Biochemist: This site on cyclic pyranopterin monophosphate synthase sets a greasy helix among charged side chains, beside a strand with backbone groups to satisfy. How does a minibinder cover the grease without stranding the polar groups?

The target: MLSHVNERNQPAMVNVGDKPVTRRTAHAVAVVALPAAVAALLKDGELHSRKGPVFQTAILAGVMGAKRTSDLIPLCHPLPLDDCQIEIVPDATRGELAIHCRVQTQARTGVEMEALTGATVAALTVYDMTKALSHNIEIRQVRLLEKTGGKSDFSAG

The starting binder: NDKASSGPDGFAGISISFSGLDGVEIRVRPVEDEADKEFIREFLKVVEKFKKKNPDFDITVVHEN

Folding the sequences together gives this model.
């Protein structure tokens, strides 16, 4: 099942020339655990750090990350994106942030890697901007929740 | 309202949307709350640092009336 390797098990890009251009969407999530000391600094939907506002900075970084996915993931096709929306949702009961990245475009290939990359870069930015407050910040998971517009749709259950 | 978003309504008068193939547009709407004005100032400082570090990523800041 390694679509990015050839018959000699070497890296290769997926051939997409025969696929139709369709509306492609993807939704990924990154979950970041925040220790209680960091979570207590949430105010009005934002964390404020000495480096600036954490969530809005992470959103900007994640959008750039999604657009630069092919620079980071060597076998992904360069892909213009029509939209990338990142939402950071705190869950005080679980001590977590859910960072949602939703991407769409018109393309011959899916945008799941762009959604995953956007969520991941946003999560890393949260980590970087808050690490002075605690060593116990943790990126717990990054996963695809949904994709549409390819040969078969996917929704995580 | 405990979320942050780059969606159409944004957060605290700031919205982030795509601008063509090569960048983003950051729209800044007028706000009345002094805390929101301070937030905008702090965020725009971050944006300026980001632009300097990423000169090939086009960021346009538009102040709405």
């Amino acid at each position: 099942m390694l679509s990015h390797v050839n018959e000699r098990n070497q890296p290769a890009m997926v051939n997409v020339g025969d696929k139709p251009v369709t509306r492609r969407t993807a939704h990924a999530v990154a979950v970041v655990a925040l220790p209680a000391a960091v979570a207590a600094l949430l105010k009005d939907g934002e964390l404020h750090s000495r480096k600036g506002p954490v969530f809005q900075t992470a959103i900007l970084a994640g959008v750039m990350g999604a657009k630069r996915t092919s620079d980071l993931i060597p076998l992904c096709h360069p892909l213009p994106l029509d939209d990338c929306q990142i939402e950071i949702v705190p869950d005080a009961t679980r001590g977590e942030l859910a960072i949602h990245c939703r991407v769409q475009t018109q393309a011959r290939t899916g945008v799941e890697m762009e959604a995953l990359t956007g969520a991941t870069v946003a999560a890393l930015t949260v980590y970087d901007m808050t690490k002075a407050l605690s060593h116990n910040i943790e990126i717990r998971q990054v996963r695809l929740l949904e994709k549409t517009g390819g040969k078969s749709d996917f929704s995580a259950g | 309202n405990d979320k942050a978003s780059s969606g159409p309504d944004g957060f605290a008068g700031i919205s982030i949307s795509f601008s063509g193939l090569d960048g983003v547009e950051i729209r800044v709407r007028p706000v009345e709350d002094e805390a929101d004005k301070e937030f905008i100032r702090e965020f725009l400082k971050v944006v300026e640092k980001f632009k300097k570090k990423n000169p090939d990523f086009d960021i346009t800041v538009v102040h709405e009336n």

Structural biologist: We can compare each mutant with the template, the best design so far. All structures and shifts in binding here are computed, not measured.

Biochemist: Binder A4 touches target F55 and pairs with I88's backbone, while binder V46 meets target T57. Does A4S with V46L weaken binding?

Structural biologist: Yes, it is predicted to be weaker. No reliable pose emerges, so neither edit can be singled out.

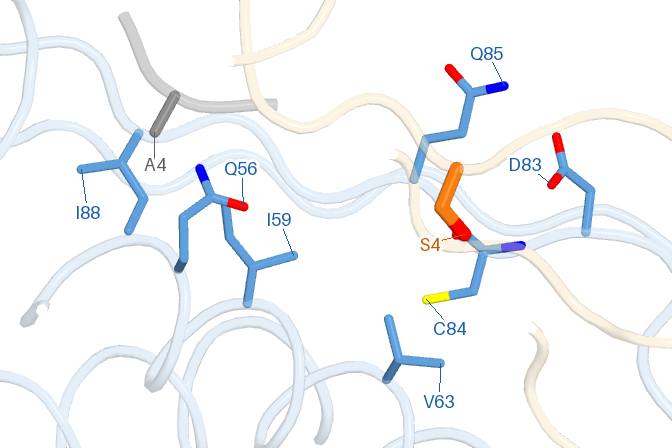
A4S overlaid on the template's pose near target Q56, I59 and I88, with the old side chain gray, the new orange and target residues blue. Throughout, dashed lines are the polar contacts of just the one model drawn; the text goes by what most predictions agree on, which may be fewer bonds.

Biochemist: Binder helix residue V46 meets target T57, and its neighbor V47 grazes target L60. Is V46I with V47M an improvement?

Structural biologist: No, a predicted step backward. Larger side chains may crowd this face, but the pose is too uncertain to tell.

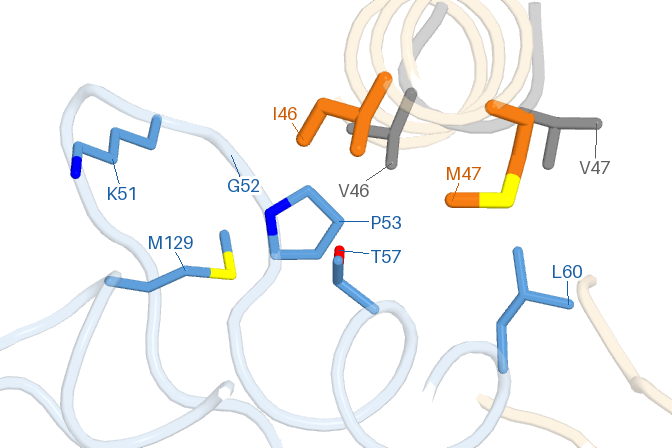
V46I and V47M near target P53, T57 and L60.

Biochemist: Binder I16 and F43 share target L60, and F43 also covers target P53 and Q56. Is I16M with F43S stronger or weaker?

Structural biologist: Weaker in the model, with no dependable pose. Losing the aromatic cover could hurt, though this pair doesn't isolate it.

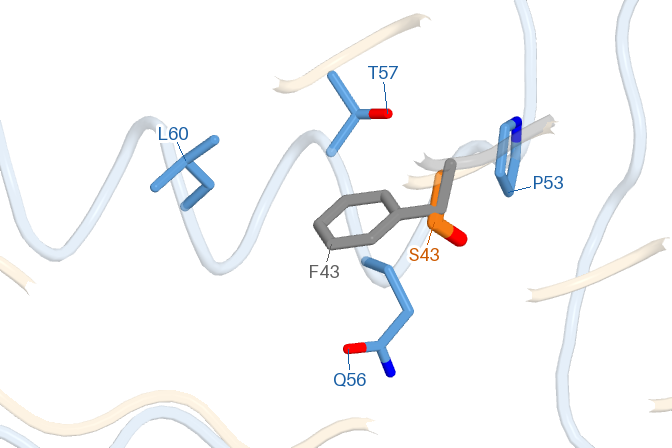
F43S overlaid on the template's pose near target P53, Q56 and L60.

Biochemist: F18, on the binder's first strand, lies against target V63, K67 and L81 through C84. Does F18P make it stick better?

Structural biologist: Yes, predicted binding improves greatly, and F18P enters the template. Proline keeps target K67, L81, D83 and C84. Binder I16 and V24 now reach target V63, and binder I26 reaches target L60. The smaller ring probably lets the sheet settle closer.

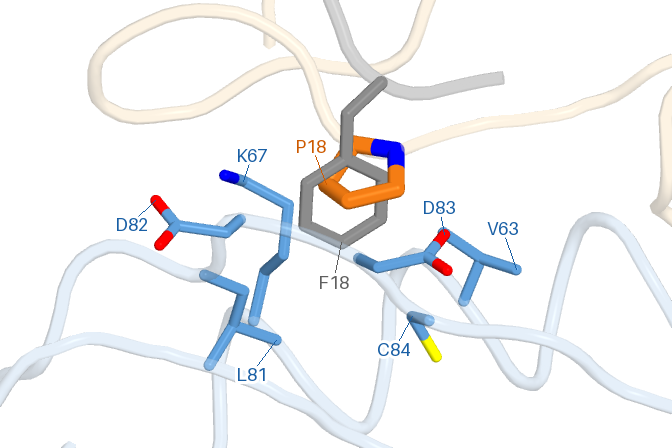
F18P near target V63, K67, L81 and C84.

Biochemist: Binder loop residue D2 sits against target D44, a like charge. Is D2V better, worse or a tie?

Structural biologist: Far worse, by prediction. Valine only brushes target P90, binder K3 loses target V89, and binder F50 loses target T57 and A61. Removing repulsion should help, so the local chemistry doesn't explain this.

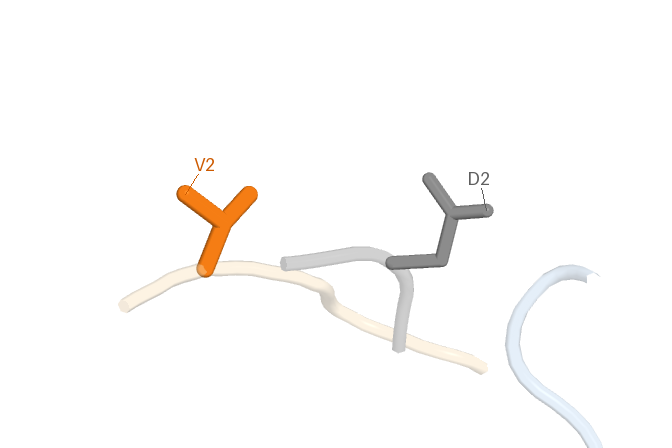
D2V, with the old binder overlaid on the new pose.

Biochemist: Binder S6 hydrogen-bonds to target Q85 and I86, and binder F39 rests on target E46, H48, P53 and Q56. Does S6D with F39L weaken binding?

Structural biologist: Yes, the predicted loss is large, and no pose is trustworthy. Disturbed strand pairing or the missing ring could be responsible.

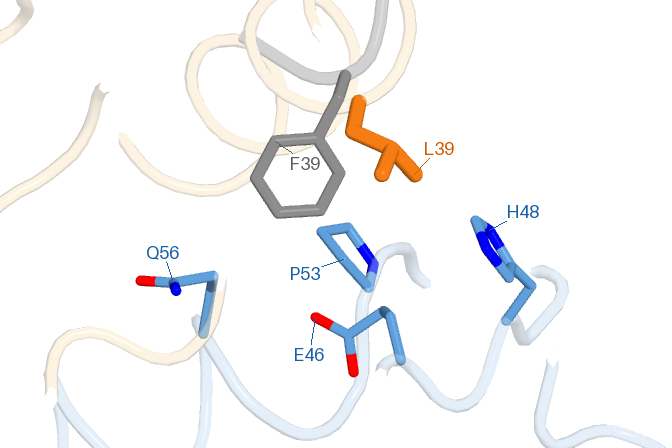
F39L near target E46, H48, P53 and Q56.

Biochemist: Binder P18 touches target K67, L81, D83 and C84, while binder F57 covers target M64, K67 and R68. Does P18N with F57L improve on the template?

Structural biologist: No, it is a big computed step backward, without a settled pose. Polar, flexible asparagine may suit proline's niche poorly, but the leucine could also contribute.

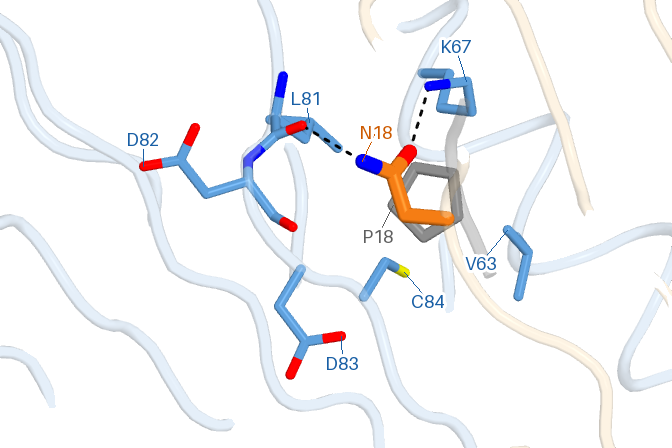
P18N near target K67, L81, D83 and C84.

Biochemist: Back to binder helix residue F39, against target E46, H48, P53 and Q56. Is F39Y stronger or weaker?

Structural biologist: Stronger, as modelled, so the template takes it. The ring still lies on target P53 and Q56, and tyrosine adds a hydrogen bond to E46. Its hydroxyl likely suits this polar rim, although contacts elsewhere shift too.

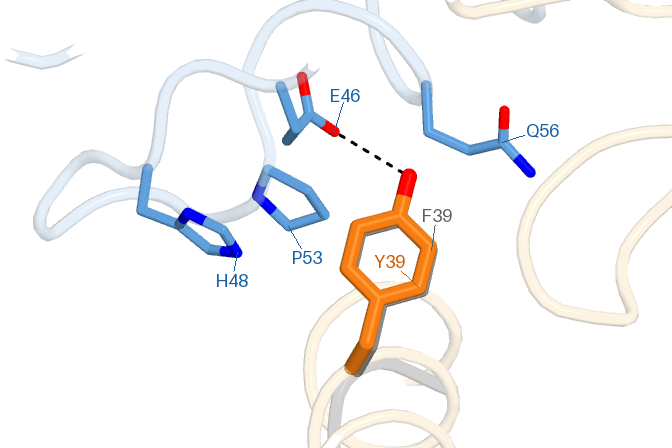
F39Y near target E46, H48, P53 and Q56.

Biochemist: Binder loop residue D22 just grazes target K67. Does D22N help it stick?

Structural biologist: No, predicted binding stays roughly where it was, and D22 remains. Asparagine grazes K67 too, suggesting the charge matters little.

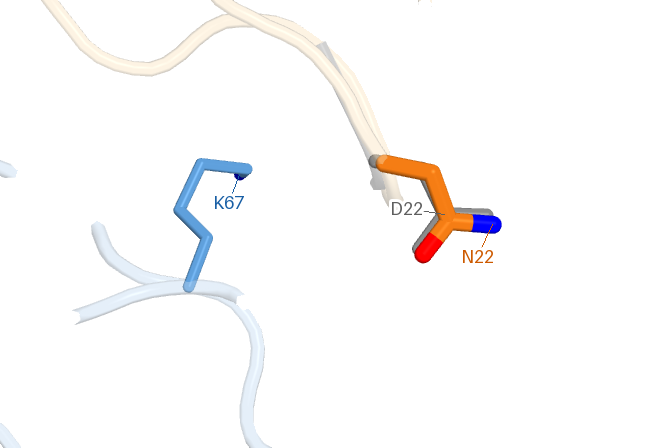
D22N near target K67.

Biochemist: The binder's N1 skims target D44 and G45. Would you call N1H better, worse or a tie?

Structural biologist: A computed tie, so the template stands. Histidine finds no lasting partner, perhaps because the terminus is loose.

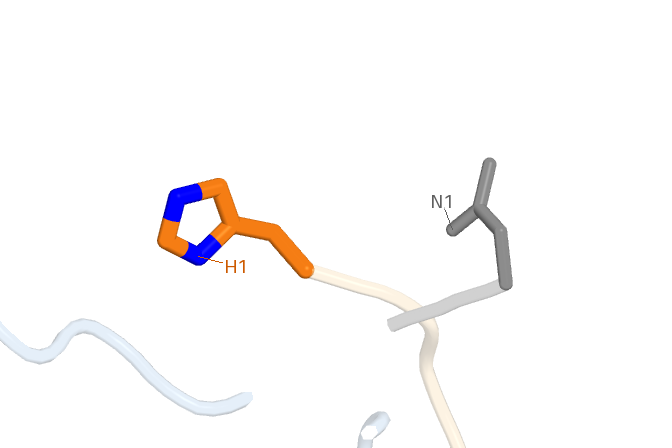
N1H, with the old binder overlaid on the new pose.

Biochemist: Binder K3 salt-bridges to target E87 and touches V89, while binder S5 brushes target I59, I86 and E87. Does K3Y with S5I make a weaker binder?

Structural biologist: Yes, by prediction. Tyrosine holds nothing steadily, and isoleucine lies on target G45 and E46. Binder A4 and S6 lose their backbone pairing with target I88 and I86, so the edits seem to pull the loop off that strand.

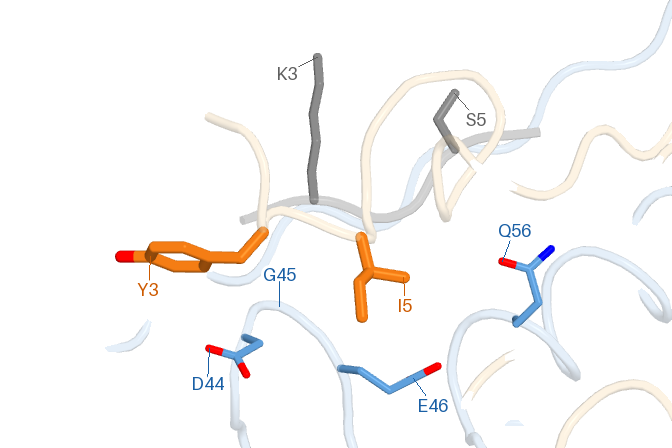
K3Y and S5I near target G45 and E46, with the old binder overlaid on the new pose.

Biochemist: Given binder K3's hold on target E87 and V89, is K3R alone an improvement?

Structural biologist: No, it is modelled on par, and K3 stays. Arginine keeps the salt bridge and packing, so either cation apparently serves.

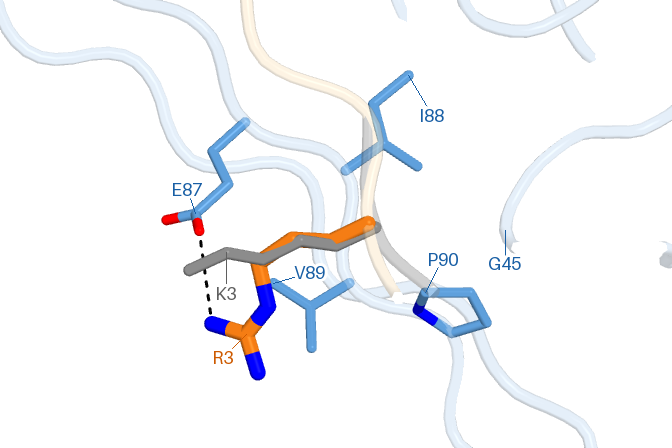
K3R near target E87 and V89.

Biochemist: G23, on the binder's second strand, hydrogen-bonds through its backbone to target K67. Is G23W stronger or weaker?

Structural biologist: Much weaker, the prediction says. That bond disappears, binder P18 loses target K67, and binder I16 loses target V63. The bulky indole may prop the sheet away, or the backbone may need glycine's freedom.

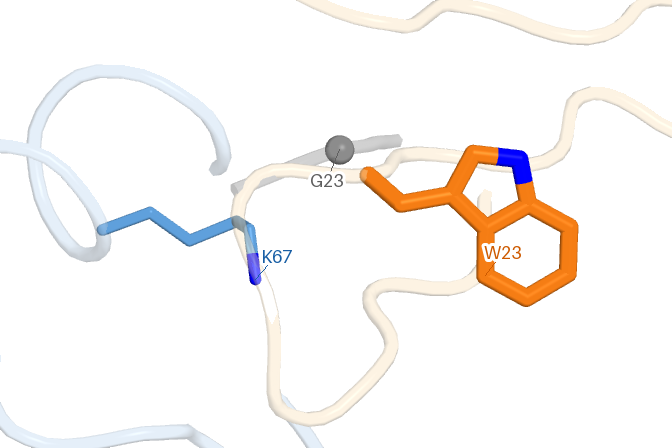
G23W near target K67.

Biochemist: Binder loop residue F57 now leans on target M64 and R68. Does F57M tighten binding?

Structural biologist: Yes, predicted binding improves, and M57 joins the template. It keeps both partners, while binder F50 gains target T57 and L60, and binder A4 packs against target I88. A flexible nonpolar chain may fit these long side chains better than a rigid ring.

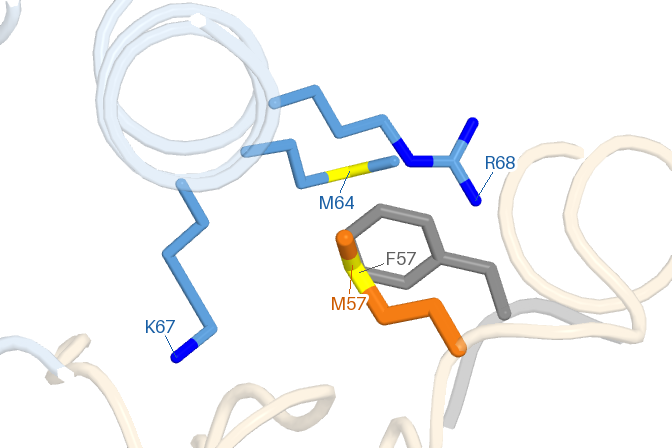
F57M near target M64, K67 and R68.

Biochemist: Binder strand residue I16 sits on target L60 and V63. Is I16M alone better, worse or a tie?

Structural biologist: Far worse in the model. Methionine keeps target L60 but trades V63 for Q56 and I59. Isoleucine's compact, branched shape probably supports both the strand and its fit.

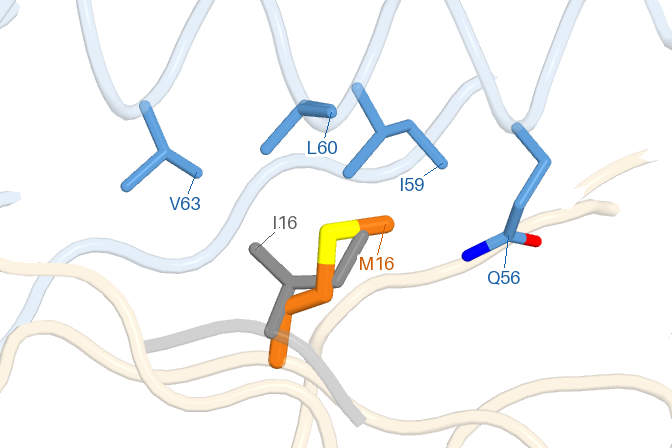
I16M near target Q56, I59, L60 and V63.

Biochemist: Binder D2 now only skims target D44, and binder helix residue F50 spans target T57, L60, A61 and M64. Does D2R with F50I weaken binding?

Structural biologist: It is predicted to be stronger, in fact, and both edits are kept. Arginine has no steady partner, isoleucine retains only target M64, and binder K3 loses its salt bridge. The contacts don't explain the gain, and neither edit can take sole credit.

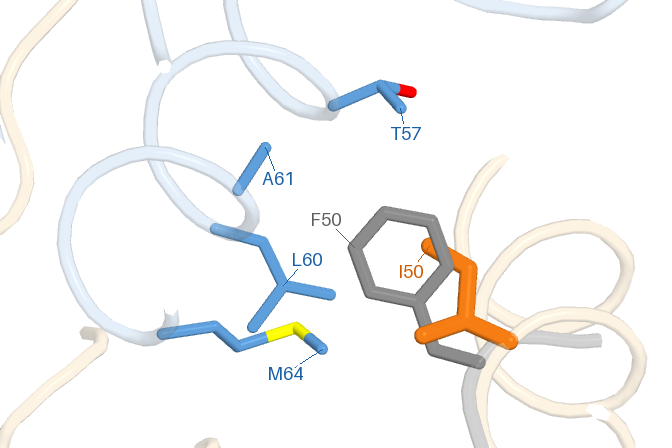
F50I near target T57, L60, A61 and M64.

Biochemist: Which design comes out best overall?

Structural biologist: The one carrying D2R, F18P, F39Y, F50I and F57M, predicted to bind far better than the start, with a confidently modelled interface: NRKASSGPDGFAGISISPSGLDGVEIRVRPVEDEADKEYIREFLKVVEKIKKKNPDMDITVVHEN

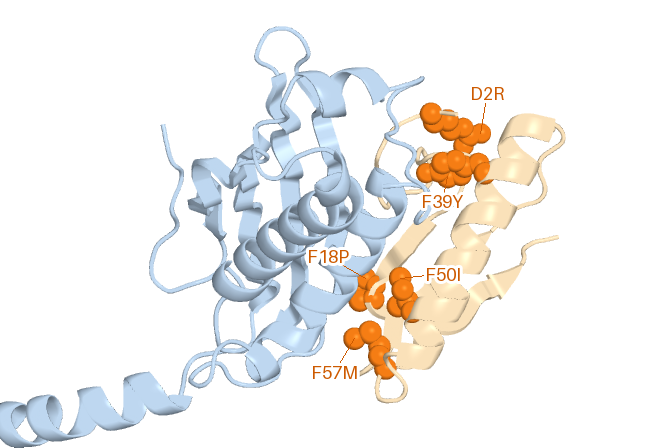
The final complex, with the target pale blue, the binder pale orange and side chains that differ from the start as orange spheres.

Biochemist: So what does this target want from a binder?

Structural biologist: The predictions favor close nonpolar cover of target L60, V63 and M64, supplied by branched I16, V24, I26 and I50, aromatic F43 and flexible M57. They favor compact proline at binder position 18 and glycine at 23, beside target K67, and tyrosine at 39, hydrogen-bonding to target E46 and Q56. Binder A4 and S6 pair with the backbone of target I88 and I86, while binder N54 and D56 give target R68 polar partners.

They disfavor bulk at binder positions 18 and 23, methionine at 16 and valine at 2. Edits at 4, 5, 6, 43, 46 and 47 also call for caution, though that evidence comes only from pairs.